# Nanobody variants against cobalt-precorrin 5A hydrolase

The target was cobalt-precorrin 5A hydrolase from Phyllobacteriaceae, possibly a single domain of it: MIVAGIGCRRGVSSEQVLAAVESALEPYGLSPELLSGLATAKQKAGEKAIIEAGHALRLPVFLVDGPALQMVSLRSMTKSAASMAATGSPSVSETAALAATGQRSRLLGPRTIHGPVTCAIAVDGDTP

Starting nanobody, numbered sequentially rather than by an antibody scheme: ELQLVESGGGLVQAGGSLTVSCAASGFTIRDHNMGWSRQAPGKERELVAAIFPNGVIGYADTVKGRFTISRDNAKNTLYLQMNSLKPEDTAMYYCAAAVRERTGGIWTLSQYWGQGTQVTVSG

All structures and binding effects here, however plausible, were predicted rather than measured.

## Trial 1: N54->D, W107->V, L109->R

Binder N54, in CDR2, lay against target R104. In CDR3, W107 and L109 made backbone hydrogen bonds with target V61, L63 and D65. W107 also rested on target F62, and L109 on target V64, A68 and A99.

The variant scored below the starting design, which remained the incumbent. It could not be placed reliably on the target. Arginine may have suited the nonpolar surroundings of position 109 poorly, but no swap was isolated.

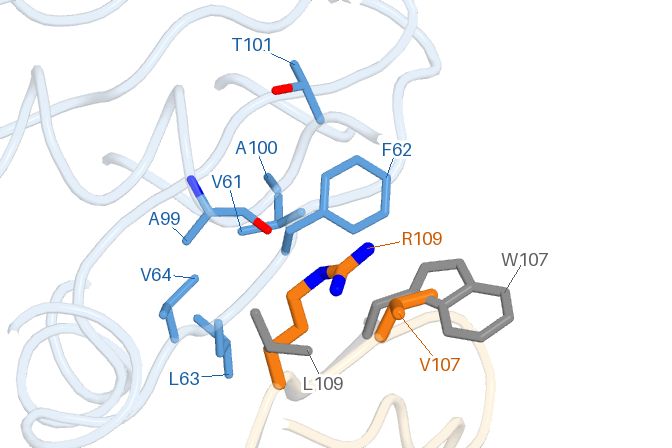
L109->R and W107->V near target F62, V64 and A99, with old side chains gray, new ones orange and target residues blue. Dashes in these pictures mark polar contacts in a single prediction; the description keeps to bonds found in a majority of the models.

## Trial 2: G35->A, F52->L, S110->T

Binder F52 sat against the target's helical residues M71, V72 and R75. G35 only grazed target M71, as S110 did target D65.

This set scored far below the incumbent and was dropped. Its position on the target was uncertain. Losing a broad aromatic face against the helix was one possible cause, though the other swaps may have contributed.

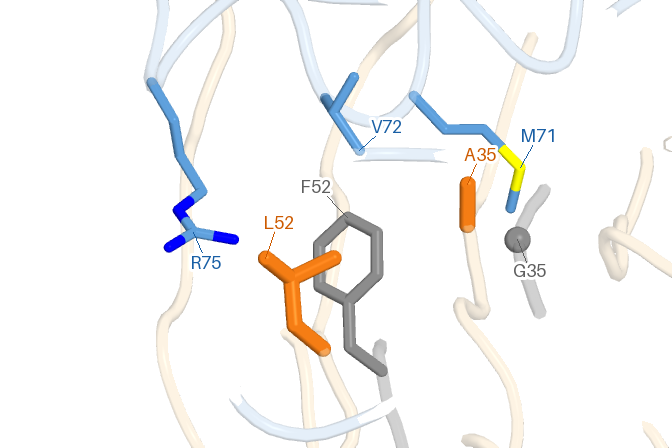
F52->L and G35->A beside target M71, V72 and R75.

## Trial 3: L109->I

Binder L109 paired its backbone with target L63 and D65 while touching target V64, A68 and A99.

Isoleucine scored above leucine, giving a new incumbent. It kept the backbone bonds and the V64 contact, and met target A100 in place of A68 and A99. Elsewhere, binder N54 gained a hydrogen bond to the backbone of target S105, binder R100 reached target F62, and binder L47 left target Q70. Beta-branched side chains favor an extended backbone, so isoleucine may have steadied the pairing with the target strand.

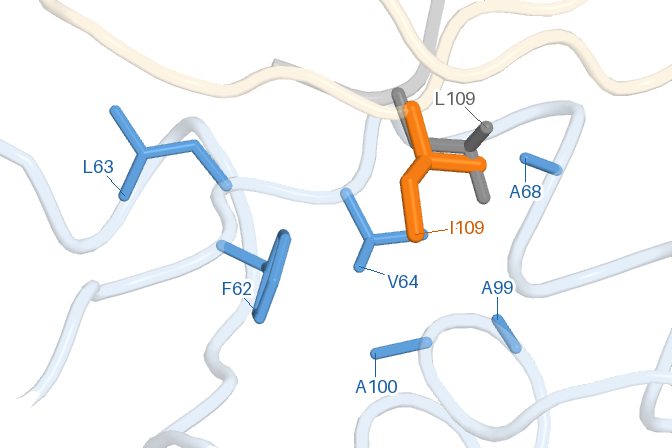
L109->I among target V64, A68, A99 and A100.

## Trial 4: D31->Y, W107->G, S110->Y

In the incumbent, CDR1 residue D31 hydrogen-bonded to target Q103. Binder W107 covered target F62 and paired with target L63, while S110 skimmed target D65.

Together the swaps scored far below the incumbent and were discarded. No dependable model of the complex emerged. Glycine would remove the side chain covering F62 and loosen the backbone, although the bulky tyrosines could also have been responsible.

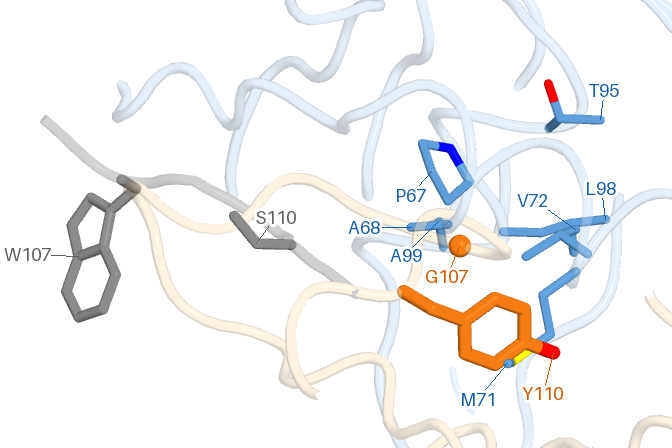
W107->G and S110->Y, with the variant overlaid on the earlier design's pose and target P67, A68, M71 and A99 drawn.

## Trial 5: N54->S

Binder N54 touched target R104 and hydrogen-bonded to the backbone of target S105.

Serine scored about level with the incumbent, so asparagine stayed. The smaller side chain still met R104 but lacked the bond to S105, suggesting that this bond contributed little.

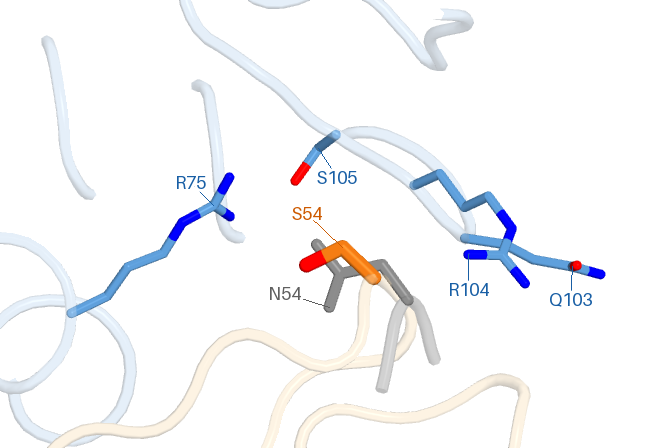
N54->S near target R75, Q103, R104 and S105.

## Trial 6: W107->I

The large ring of binder W107 lay on target F62, and its backbone paired with target L63.

This swap scored above the incumbent and was carried forward. I107 kept both contacts and added a backbone bond with target V61. Binder G105 also paired with V61, I106 reached target I51, and R100 bonded to the backbone of target A99. Binder N54, R100 and Q111 lost their contacts with target S105, F62 and M71, respectively. A strand-favoring residue seemed to extend the pairing, which may have mattered more than tryptophan's larger surface.

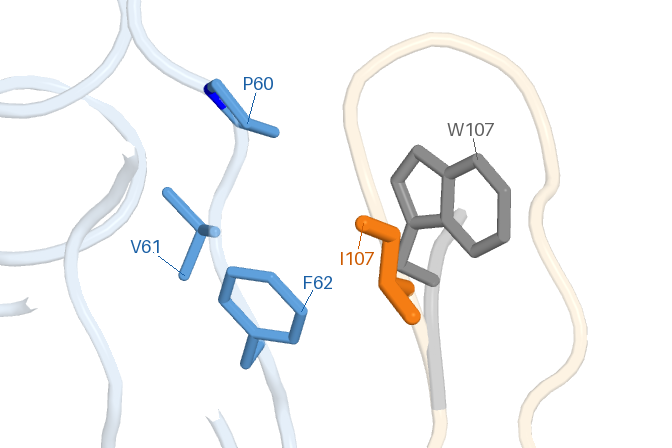
W107->I beside target P60, V61 and F62.

## Trial 7: N54->D

Binder N54 now shared a backbone hydrogen bond with target Q103 and still leaned on target R104.

With aspartate, the design scored above the incumbent and replaced it. D54 gave up the Q103 bond, stayed against R104 and formed a salt bridge with target R75. Since aspartate is nearly the same shape as asparagine, and neutral serine had made no difference, negative charge near these arginines was the likely benefit. This also suggested that the setback in trial 1 came from its CDR3 swaps.

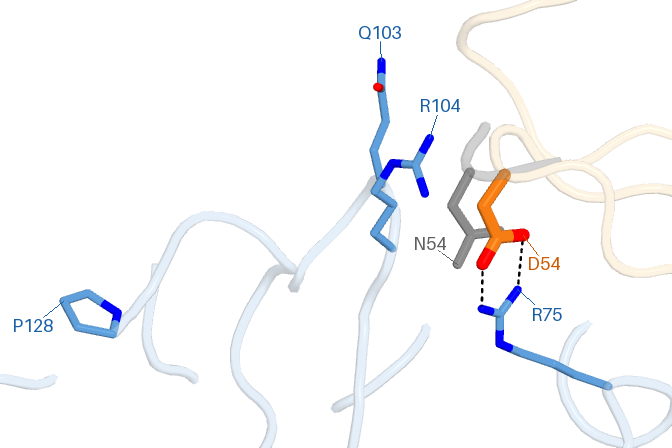
N54->D with target R75, Q103 and R104.

## Trial 8: D31->R, I107->W, I109->K

Binder D31 had only a marginal contact with target Q103. I107 and I109 were bonded along the target strand, the first resting on target F62 and the second on target V64 and A100.

The combination scored far below the incumbent and was set aside, with no trustworthy placement on the target. It undid the favorable swap at 107 and, like trial 1, put a positive charge at the nonpolar site of 109. Both plausibly hurt, while the role of binder R31 was unresolved.

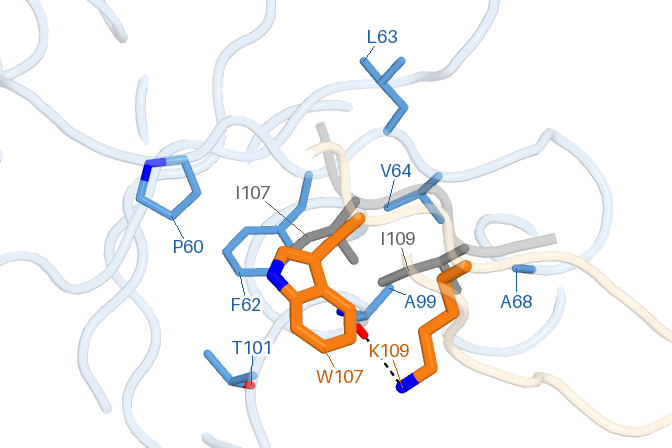
I109->K and I107->W near target F62, L63, V64 and A99.

## Trial 9: V56->I, G105->L, Q111->I

Binder V56 touched target R75, and G105 paired with the backbone of target V61. Binder Q111 bonded through its backbone to target D65, and both touched and hydrogen-bonded to target P67.

The result scored above the incumbent, and all three swaps were kept. I56 remained on R75, while L105 held the V61 bond and added contact with target P60. I111 kept the D65 bond, lost the one to P67, and nestled against target P67, A68 and M71. Binder S110 settled onto D65, and R100 stopped packing against target A100. Added nonpolar contact at both ends of the paired segment probably helped, though no single swap could be credited.

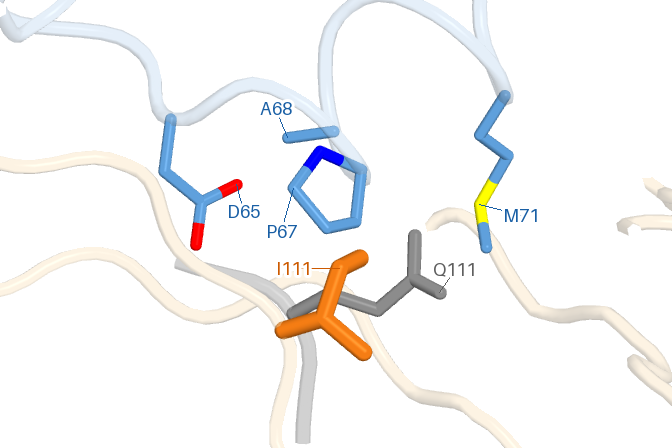
Q111->I beside target D65, P67, A68 and M71.

## Trial 10: A96->D

Binder A96, at the base of CDR3, only brushed target M71.

The variant scored roughly even with the incumbent and was not adopted. D96 likewise hardly reached M71. Binder T108, S110 and W113 lost their contacts with target K42, D65 and P67, respectively, hinting that these were dispensable.

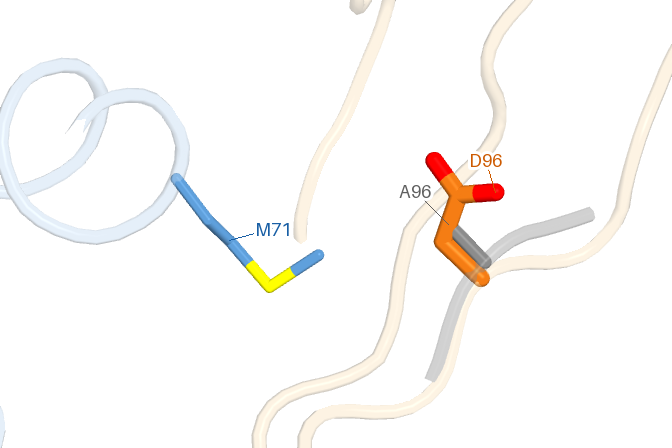
A96->D near target M71.

## Trial 11: D54->Y, L105->R, I111->Y

Binder D54 held the salt bridge to target R75 and a hydrogen bond to the backbone of target R104. L105 lay on target P60, and I111 on target P67, A68 and M71.

These swaps scored far below the incumbent, which stood. Y54 touched target Q103 and R104 and bonded to Q103, but the salt bridge was gone. R105 kept its backbone bond to target V61 but left P60, while Y111 retained isoleucine's contacts. Binder L47, S110 and W113 came away from target Q70, D65 and P67. The lost charge pairing and P60 contact were plausible causes, though a poor fit of the larger Y111 could not be excluded.

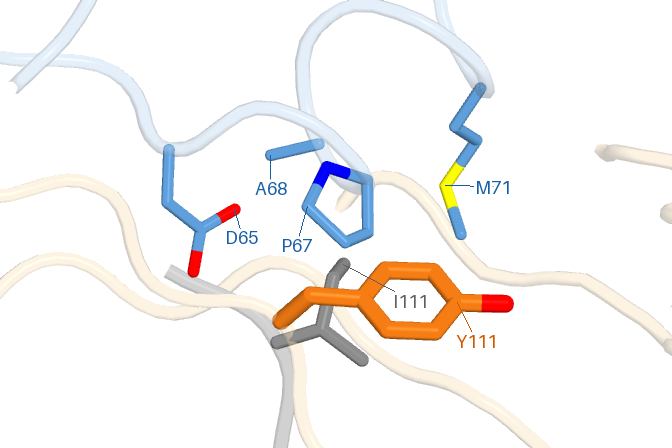
I111->Y with target D65, P67, A68 and M71.

## Trial 12: D54->E, Y59->F, R102->K

Binder D54 engaged target R75 and R104. Y59 made glancing contact with target L74 and T78, and R102 with target P60.

The trio scored about the same as the incumbent, and none was retained. E54 reproduced aspartate's contacts, including the salt bridge. F59 just reached L74, and K102 had no consistent partner. Charge appeared to matter more than side-chain length at 54.

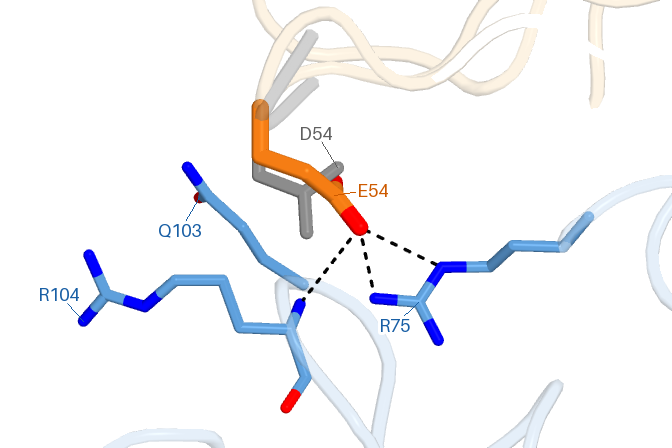
D54->E beside target R75, Q103 and R104.

## Trial 13: T108->F

Binder T108, within the paired stretch of CDR3, rested against K42 in a target loop.

Phenylalanine scored on a par with threonine, leaving the incumbent unchanged. The ring touched target L63 as well as K42. That extra contact may have been offset by losing threonine's beta branch, but the contacts alone did not explain the tie.

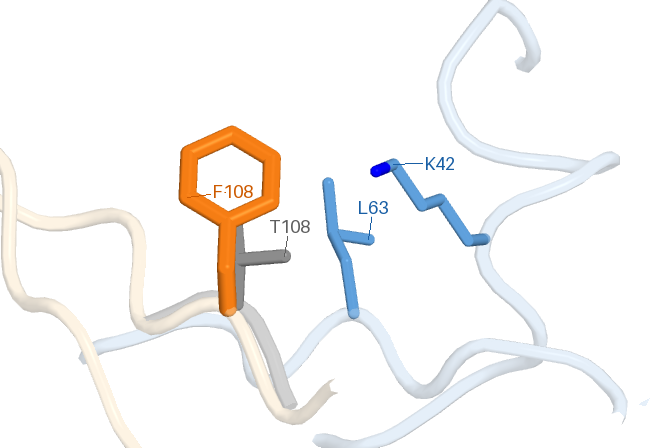
T108->F near target K42 and L63.

## Trial 14: I56->L

Binder I56, in CDR2, lay along target R75.

The swap scored neither clearly above nor below the incumbent, and isoleucine stayed. L56 met the same arginine, whose long aliphatic stem seemed to accept either branching pattern.

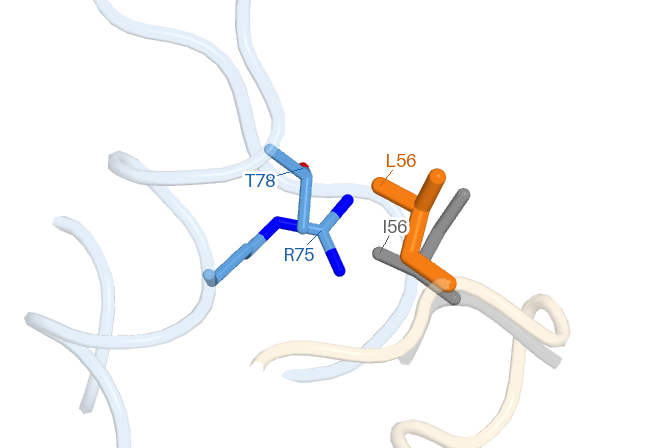
I56->L beside target R75 and T78.

## Trial 15: I107->P

Binder I107 made backbone hydrogen bonds with target V61 and L63, with its side chain on target F62.

Proline scored far below the incumbent and was rejected. P107 kept the F62 contact and the L63 bond but lost the bond to V61. Binder L105 came off target P60 and V61, and R100 lost its bond to target A99, although D31 and I109 gained contact with target Q103 and A99, respectively. Proline has no backbone NH to donate and fits a strand poorly, so it probably frayed this end of the pairing.

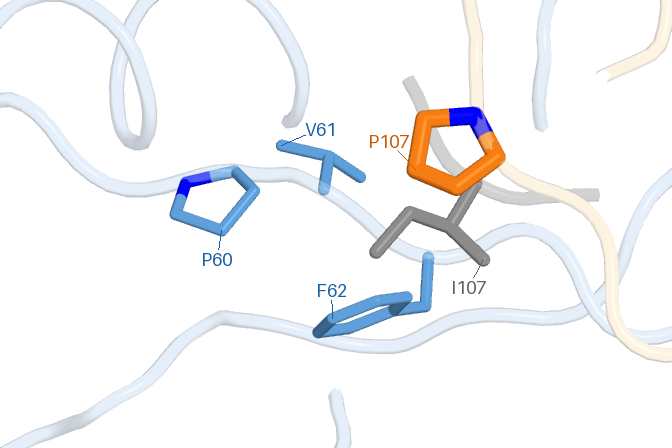
I107->P with target P60, V61 and F62.

## Trial 16: A50->V

Binder A50, in CDR2, was only just in reach of target M71 and L74.

Valine scored close to the incumbent and was not carried forward. V50 made fuller contact with both residues, but binder F52 lost its hold on M71. One nonpolar contact may simply have displaced another.

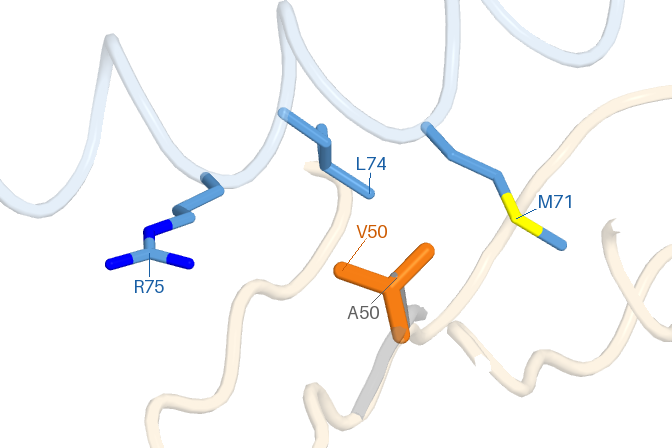
A50->V beside target M71, L74 and R75.

## The design with N54->D, V56->I, G105->L, W107->I, L109->I and Q111->I

The best design overall was the incumbent from trial 9, which included the swaps from trials 3, 6 and 7. It scored far above the start, and its interface was predicted with confidence.

Final sequence: ELQLVESGGGLVQAGGSLTVSCAASGFTIRDHNMGWSRQAPGKERELVAAIFPDGIIGYADTVKGRFTISRDNAKNTLYLQMNSLKPEDTAMYYCAAAVRERTGLIITISIYWGQGTQVTVSG

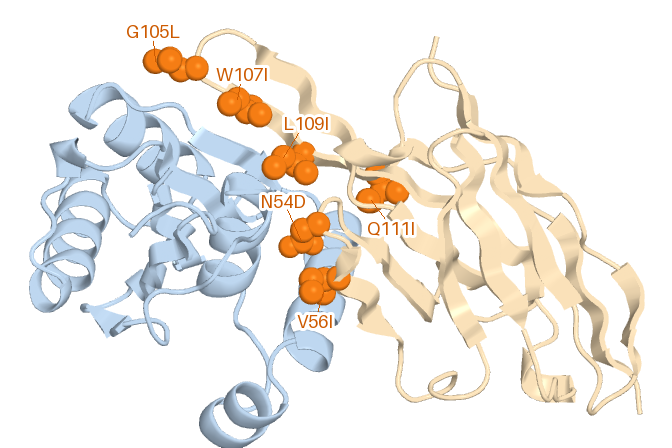
The whole final complex, with the target pale blue, the binder pale orange and side chains that differ from the start as orange spheres.

## What the target wanted from a binder

The predictions favored a CDR3 that ran as a strand along target V61 to D65, held by backbone hydrogen bonds from binder positions 105, 107, 109 and 111. Nonpolar, beta-branched isoleucine was preferred at 107 and 109, each supported by a single swap. Leucine at 105 over target P60 and isoleucine at 111 against target P67, A68 and M71 were favored only as a group with binder I56.

In CDR2, the predictions favored an acid at 54 to pair with target R75, with glutamate apparently serving as well as aspartate. Isoleucine or leucine suited 56. Binder F52 and framework L47 covered the helical surface around target M71, though neither was varied alone. Extra bulk at binder 50 or 108 brought no predicted gain.

The clearest thing to avoid was proline at binder 107. Glycine at 107, positive charge at 105 or 109, tyrosine at 54 and loss of the ring at 52 also appeared in disfavored designs, but only alongside other swaps, so their individual costs remained uncertain.